# Design review: a minibinder on the helical face of RuvC

The binder covers a surface of RuvC that is mostly helix, edged by a strand and by the loop near the end of the chain. It offers two kinds of ground: a greasy strip of alanine, leucine and isoleucine, and around it several basic side chains that can pair with acids. The target is the crossover junction endodeoxyribonuclease RuvC from an unclassified Elusimicrobiota bacterium, an enzyme that cuts the four-way DNA junctions formed during recombination. The binder is a minibinder of 74 residues. All the structures are modelled, and the effect of each sequence change is inferred from a structure prediction model's own judgement of the interface; nothing here is measured.

Target sequence: MIILGVDPGFGITGYGLVECRPEDFSRPSLVEAGILKTPKDLPLGGRLLQIYDGLRKLICEFRPGAVAVEDIFSVHGFPRSAILIGHIRGTALLAAAQESVPVFSYYPLQVKKALIGNGNATKVQVQRMVQTVLGLDAPPRPDDLSDALAVALCHAGHLRIDRKLRTAGALEAGVRA

Starting binder sequence: MTLAEIVREAIADLSPAEQNRAALIVAAHRRGLDPSDPAFQAEFEYDEESGRYVSLRNGEKYDLEQFIALFERE

Predicted structure:
Amino acid sequence: MIILGVDPGFGITGYGLVECRPEDFSRPSLVEAGILKTPKDLPLGGRLLQIYDGLRKLICEFRPGAVAVEDIFSVHGFPRSAILIGHIRGTALLAAAQESVPVFSYYPLQVKKALIGNGNATKVQVQRMVQTVLGLDAPPRPDDLSDALAVALCHAGHLRIDRKLRTAGALEAGVRA
Amino acid sequence: MTLAEIVREAIADLSPAEQNRAALIVAAHRRGLDPSDPAFQAEFEYDEESGRYVSLRNGEKYDLEQFIALFERE
Repeated sequence: MIILGVDPGFGITGYGLVECRPEDFSRPSLVEAGILKTPKDLPLGGRLLQIYDGLRKLICEFRPGAVAVEDIFSVHGFPRSAILIGHIRGTALLAAAQESVPVFSYYPLQVKKALIGNGNATKVQVQRMVQTVLGLDAPPRPDDLSDALAVALCHAGHLRIDRKLRTAGALEAGVRA
Repeated sequence: MTLAEIVREAIADLSPAEQNRAALIVAAHRRGLDPSDPAFQAEFEYDEESGRYVSLRNGEKYDLEQFIALFERE
């Protein structure tokens, strides 16, 4: 299964594609990572269209089994940047829905706990963990790639646990006494 | 085997953090939900400091086995 991780960002949206085999979710491999950058002087609708088209193209080309997106719900008061990030998340949701790909959302705290076991992990600690887990020679750059890969790896951990539970019969119809 | 026994055997080799994720996956599944769903998060919370699950309705606290047992029978 391929997982598309998305880090919505104003001006730059990061993406990371990782592959996990059903028999070994503990050994994810990097498929591709990059950024979707939009010009600042483009009208908002044009910027969203470029991001949507980019995400749609990735989904059609790589056929991911899931899209993992970082969640922004922790922001109260809705500052302008959070509203823009919400619009970008909307394009990811729409692009995935067009291809019937399920979307999973993770708060930054959840990603840090899943990867490192510590919700207060620094950006550098996250980058190093992503590098280690994927077996990369250098930390992913730019930093937006690390965040996108981190959310994809967080979802890989969910799939690993979900698989173990299904194999044990813990997620099927009724438990037999 | 009870649901709690099935879950415990399935996740025995996982870290404590991963065991917590597993418990939340099972509980949410019994509600027809994903663990990240706001509807599920309104009912239950995991307290990392105590390592216990908290019912937000009444404040009751459960360890992992007790928590899973809540979902064994309706």

In the starting model, binder helix 1 sets L3 and I6 against the target's A168 and A170. Helix 2 runs across the middle, with I25 reaching the target's H158, I161, L165 and L171. Charge pairs surround this core: binder D13 with target K164, E18 with R160, and E48 with K113. Binder R21 hydrogen-bonds to the backbone of C154, and H29 to the backbone of L171. This design is the first incumbent.

## Round 1: A17D

A17D, near the start of binder helix 2, is expected to enhance affinity, and it becomes the incumbent. The original alanine has no steady contact with the target. The aspartate comes only lightly into reach of the target's K113 and A114, while R21, one helical turn along, gives up its contact with H158. A likely reason for the gain is charge: an acid is better company than a neutral methyl group for the basic K113, which binder E48 already pairs with from another side.

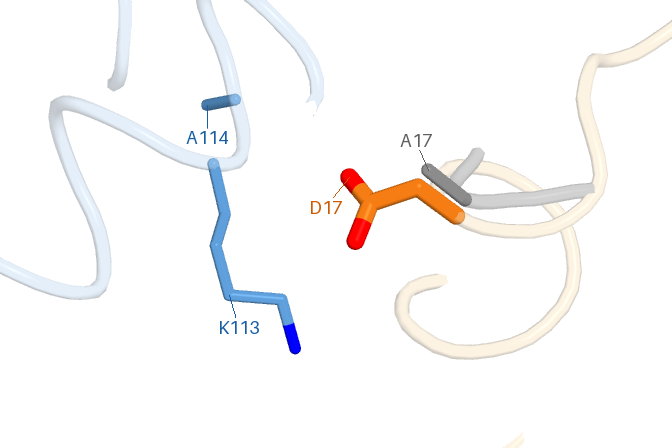
A17D in close-up, with the old side chain gray, the new one orange, and the target's K113 and A114 blue. Dashes in these pictures mark polar contacts in a single prediction; the description keeps to bonds found in a majority of the models.

## Round 2: H29D + Q41R

This round joins H29D, toward the end of binder helix 2, with Q41R on helix 3. Together they are expected to enhance affinity, and both are carried forward. H29 had rested against the target's L171 and hydrogen-bonded to its backbone. D29 keeps the contact with L171 but bonds to the backbone of E172 instead, despite sitting near that residue's like charge. Q41 had no steady partner, whereas R41 forms a salt bridge with D71, hydrogen bonds to Y107 and to the backbone of S105, and lies against the Y107 ring. Neighboring R30 also picks up a salt bridge with E172. The long, positive arginine plausibly suits an acidic and polar pocket, but this round alone cannot divide the credit between the two replacements.

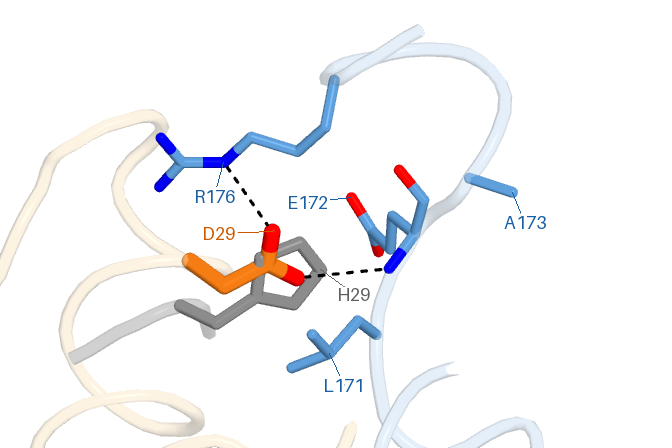
H29D in close-up beside the target's L171, E172, A173 and R176.

## Round 3: R41H

With R41H, the predicted affinity drops sharply: the replacement is expected to reduce it strongly, so the incumbent keeps its arginine. Every contact R41 made, with D71, S105 and Y107, disappears, and H41 finds no steady replacement. Binder R21 regains its contact with H158, which evidently does not compensate. Histidine is shorter than arginine and often uncharged, so it is probably a poor substitute opposite D71.

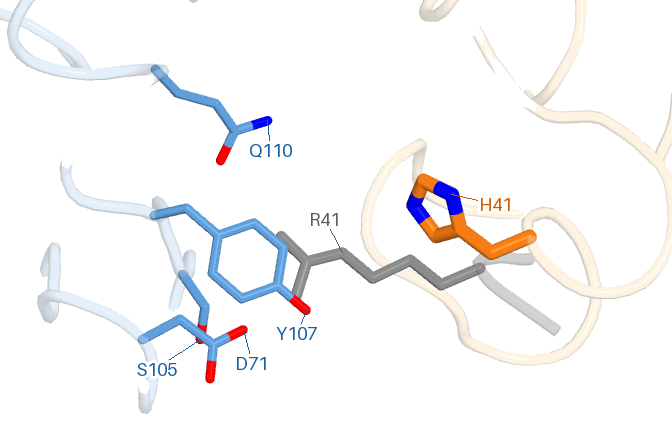
R41H in close-up, near the target's D71, S105, Y107 and Q110.

## Round 4: R21F + I68V

R21F changes the middle of binder helix 2, and I68V trims a side chain on helix 4. The pair is expected to enhance affinity and becomes the new incumbent. R21 had hydrogen-bonded to the backbone of C154 and rested against I161; F21 gives up both and lies against H158. Elsewhere, binder L14 reaches I161 and D17 now forms a full salt bridge with K113, though A22 loses its contact with L165. Position 68 touches nothing on the target before or after. An aromatic ring is a reasonable partner for the H158 ring, which may help explain the gain, but the part played by I68V remains unknown.

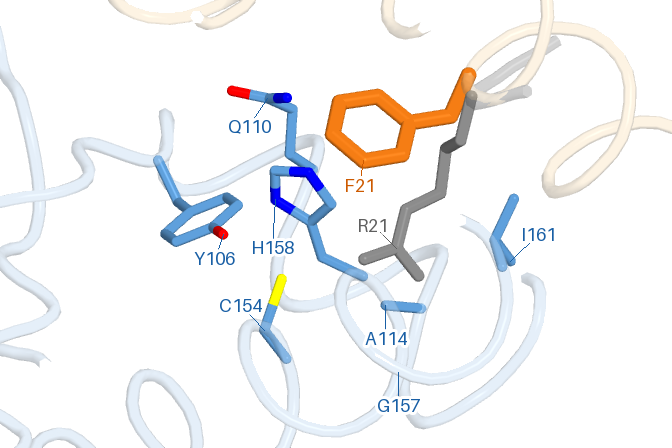
R21F in close-up, with the target's Y106, Q110, A114, C154, G157, H158 and I161.

## Round 5: F21L + R41H

F21L is tried here alongside a second appearance of R41H. The combination is expected to reduce affinity strongly, and the incumbent stays. L21 still touches H158 and adds I161, so the greasy contact at that position survives. At position 41, the salt bridge with D71 and the bonds to S105 and Y107 are lost again. Binder D17 and E48 also lose some of their contact with K113 and L109 respectively. Since R41H did comparable harm alone, the missing arginine probably accounts for much of the fall; whether leucine at 21 helps or hurts cannot be read from this pair.

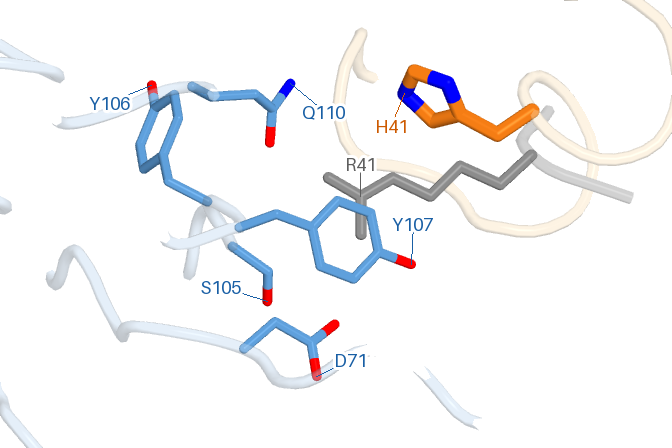
R41H in close-up, this time in the F21L background, near the target's D71, S105, Y106, Y107 and Q110.

## Round 6: Y46F + D63T

Y46F, on the binder's strand, and D63T, in a loop, are expected to leave affinity about unchanged. The incumbent is kept. Neither position has a steady target contact before or after, so there is little at the interface for them to alter. The one recorded difference is that V26, on helix 2, loses its touch on L171. The flat result suggests that this loss is either minor or offset.

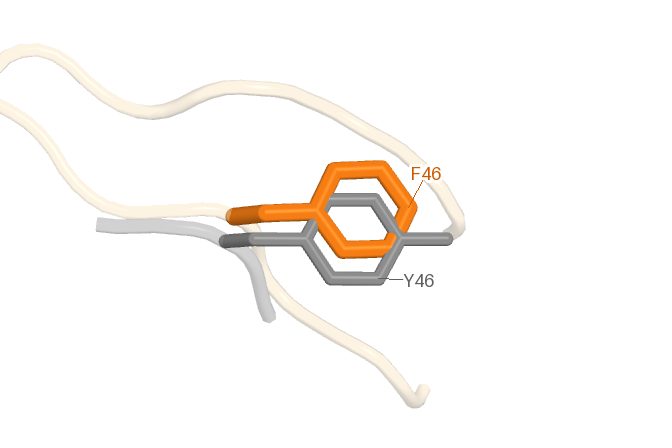
Y46F in close-up, with no target residue near enough to be drawn.

## Round 7: L3V

Shortening a single side chain on helix 1, L3V is expected to reduce affinity strongly, and the replacement is dropped. L3 rests against the target's A170; V3 makes only a faint contact there. Valine is just as greasy but smaller, so the likeliest fault is lost reach. That is a large predicted penalty for one methylene group, and the single contact may not tell the whole story.

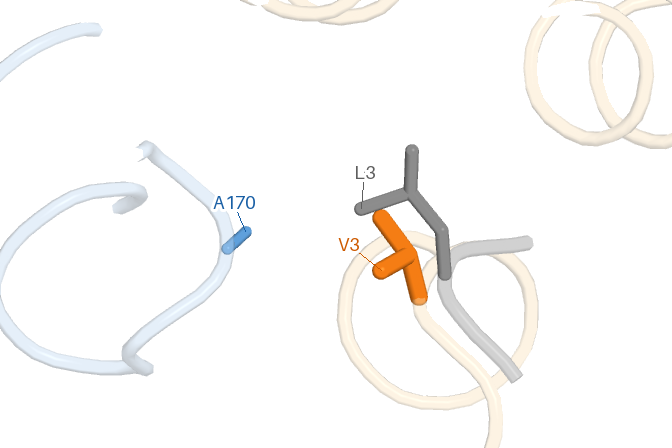
L3V in close-up against the target's A170.

## Round 8: E43V + E74A

E43V, on helix 3, and E74A, at the binder's last residue, together are expected to reduce affinity strongly. The incumbent stands. Neither glutamate has a steady target contact, and with both replaced the model no longer settles on a trustworthy placement of the binder, so there are no new contacts to interpret. The interface does not explain this result, nor does the round show which replacement matters more.

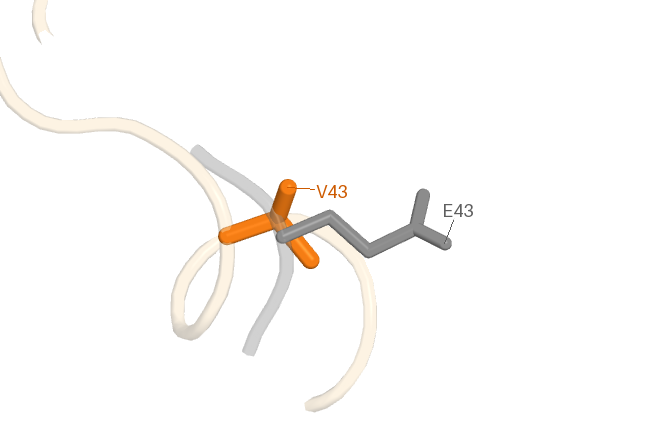
E43V in close-up, with the variant laid onto the incumbent's pose and no target residue near enough to be drawn.

## Round 9: D17A + F21R

D17A and F21R return two positions on helix 2 to their starting residues. Together they are expected to reduce affinity, and the incumbent remains. A17 makes only slight contact with K113, where D17 had a salt bridge. R21 recovers its hydrogen bond to the backbone of C154 and lies against both H158 and I161, so by count of partners it looks well placed. The lost acid opposite K113 is a plausible cause, in keeping with the gain from A17D alone, but the share belonging to F21R cannot be separated.

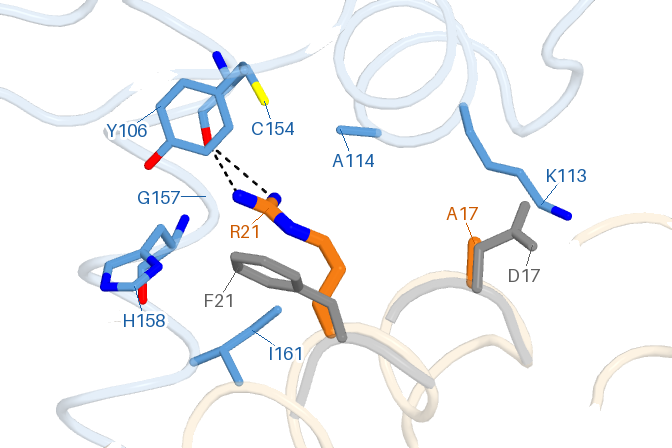
F21R and D17A in close-up, with the target's Y106, K113, A114, C154, G157, H158 and I161.

## Round 10: E48D

E48D shortens an acidic loop side chain by one carbon and is expected to make no real difference to affinity. It is not carried forward. E48 pairs with the target's K113 and also rests against L109. D48 keeps the salt bridge but loses the contact with L109. The charge appears to be what counts here, with the extra reach adding little.

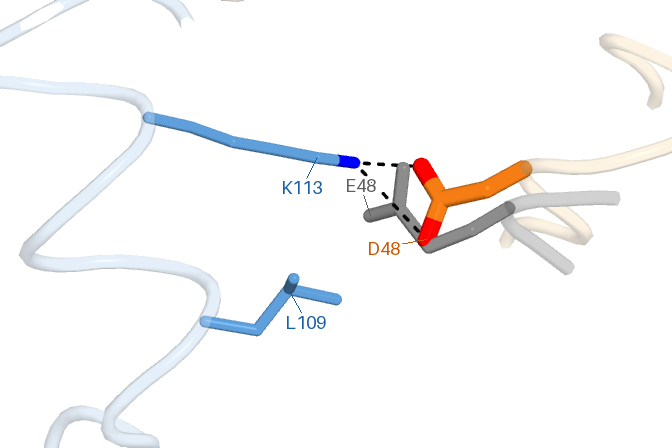
E48D in close-up beside the target's L109 and K113.

## Round 11: A22V + R30F

A22V adds bulk in the middle of helix 2, and R30F swaps a charged side chain near its end for an aromatic one. The pair is expected to reduce affinity strongly, leaving the incumbent in place. A22 sits in light contact with I161 and L165, while R30 hydrogen-bonds to the backbone of A170 and lies against E172. The variant has no dependable modelled placement, so its own contacts are unknown. Phenylalanine cannot offer E172 a positive charge, which may be part of the problem, but crowding at position 22 is equally possible.

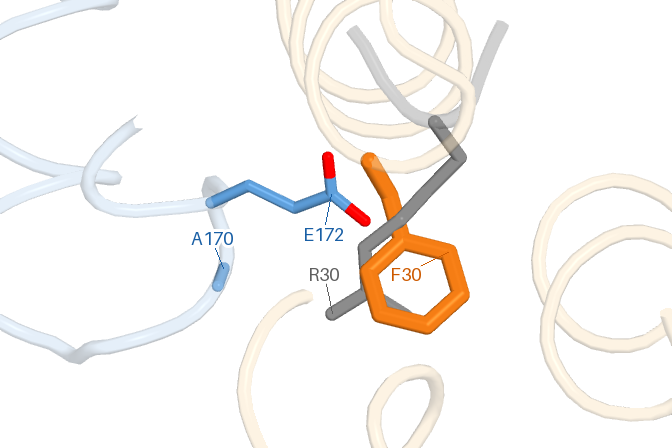
R30F in close-up, with the variant laid onto the incumbent's pose near the target's A170 and E172.

## Round 12: D29E

D29E lengthens the acid near the end of helix 2, and is expected to reduce affinity. The incumbent keeps D29. On paper E29 looks attractive: it gains a salt bridge with the target's R166 while retaining L171 and the bond to the backbone of E172. Against that, neighboring R30 loses its hydrogen bond to the backbone of A170. This loss may contribute, but the contacts do not clearly explain why the longer acid fares worse.

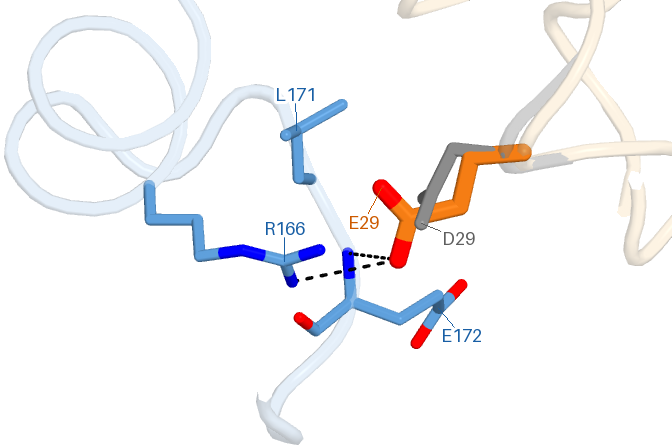
D29E in close-up with the target's R166, L171 and E172.

## Round 13: L3A + R41S

L3A and R41S cut back side chains at opposite parts of the interface, and jointly are expected to reduce affinity strongly. Neither is kept. A3 no longer reaches A170, and S41 reaches none of D71, S105 or Y107. The damage spreads: binder S36 loses its contacts with S105, and I25 lets go of H158. Both new side chains are too small to replace what was there, though the round cannot weigh one loss against the other.

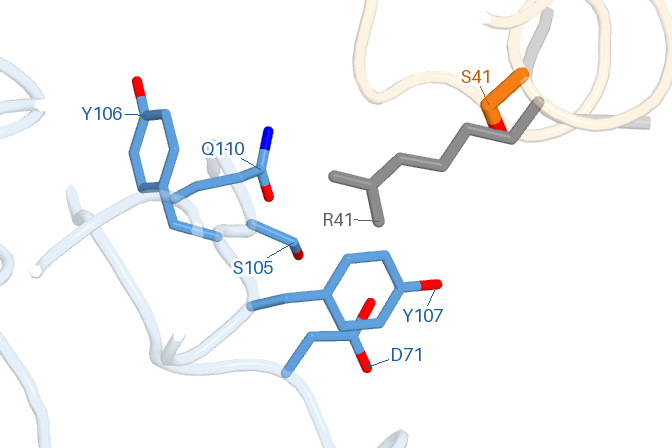
R41S in close-up near the target's D71, S105, Y106, Y107 and Q110.

## Round 14: R41A

R41A tests the same helix 3 position alone, and is expected to reduce affinity. The incumbent is retained. As with histidine and serine, the alanine has no steady contact, so the links to D71, S105 and Y107 all go. Losing a positive charge opposite D71 fits the decline. The predicted harm is plain but smaller than for R41H, a difference the contacts do not explain, since both variants leave the pocket empty.

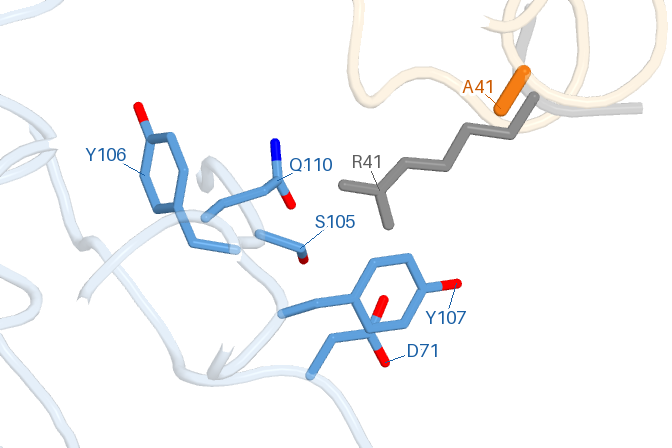
R41A in close-up near the target's D71, S105, Y106, Y107 and Q110.

## Round 15: D13Y + E48Q

D13Y and E48Q each remove an acid from a binder loop. Together they are expected to reduce affinity strongly, and the incumbent is unchanged. D13 pairs with the target's K164, and E48 with K113. Neither tyrosine nor glutamine carries a negative charge to offer those lysines, a likely reason for the fall. The model gives no reliable placement for the variant, however, and the two losses cannot be told apart.

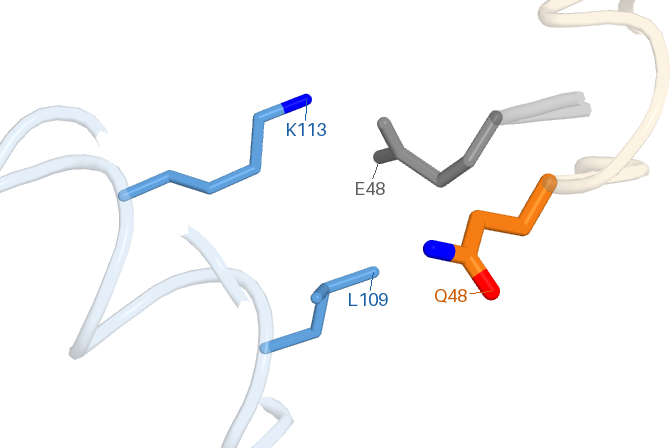
E48Q in close-up, with the variant laid onto the incumbent's pose near the target's L109 and K113.

## The design that stands

The best design is the incumbent from round 4. It carries A17D, R21F, H29D, Q41R and I68V, and is expected to enhance affinity strongly relative to the start.

Final binder sequence: MTLAEIVREAIADLSPDEQNFAALIVAADRRGLDPSDPAFRAEFEYDEESGRYVSLRNGEKYDLEQFVALFERE

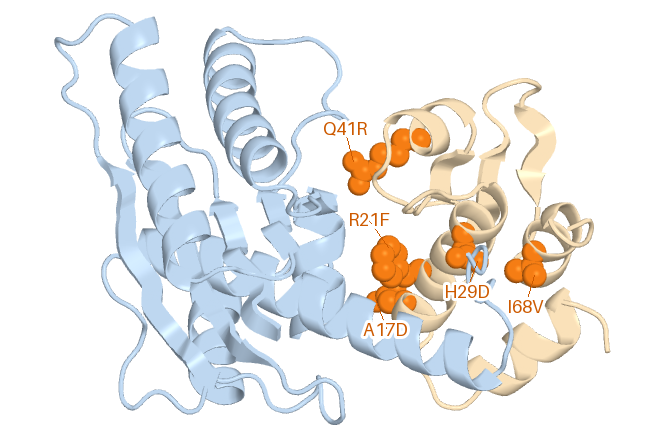
The whole final complex, with the target pale blue, the binder pale orange, and the side chains that differ from the start shown as orange spheres.

## What this target wants from a binder

The predictions favor a greasy core ringed by well-matched charges. At position 3 they favor leucine against the target's A170: valine alone is strongly disfavored, and alanine fails in company with R41S. I6, I25 and V26 complete the greasy contact with the target's A168, A170, H158, I161, L165 and L171, though none of them was varied.

Around that core, the target's lysines call for acids. Aspartate at 17 is favored opposite K113. At 48 either acid serves, while the neutral glutamine was tried only in a failing pair. D13 opposite K164 looks worth keeping, with the same caution.

Position 41 carries the clearest lesson: arginine suits D71, S105 and Y107, and histidine, alanine and serine all leave that pocket unfilled. At 29, aspartate is favored over glutamate, though its advantage over histidine was seen only alongside Q41R. Phenylalanine at 21 is a reasonable choice beside H158, but every test of it came with another replacement.

The predictions advise against trimming L3, removing R41, or stripping acids that face lysines. They also urge care with residues that touch nothing: E43V + E74A was costly for reasons the interface does not reveal.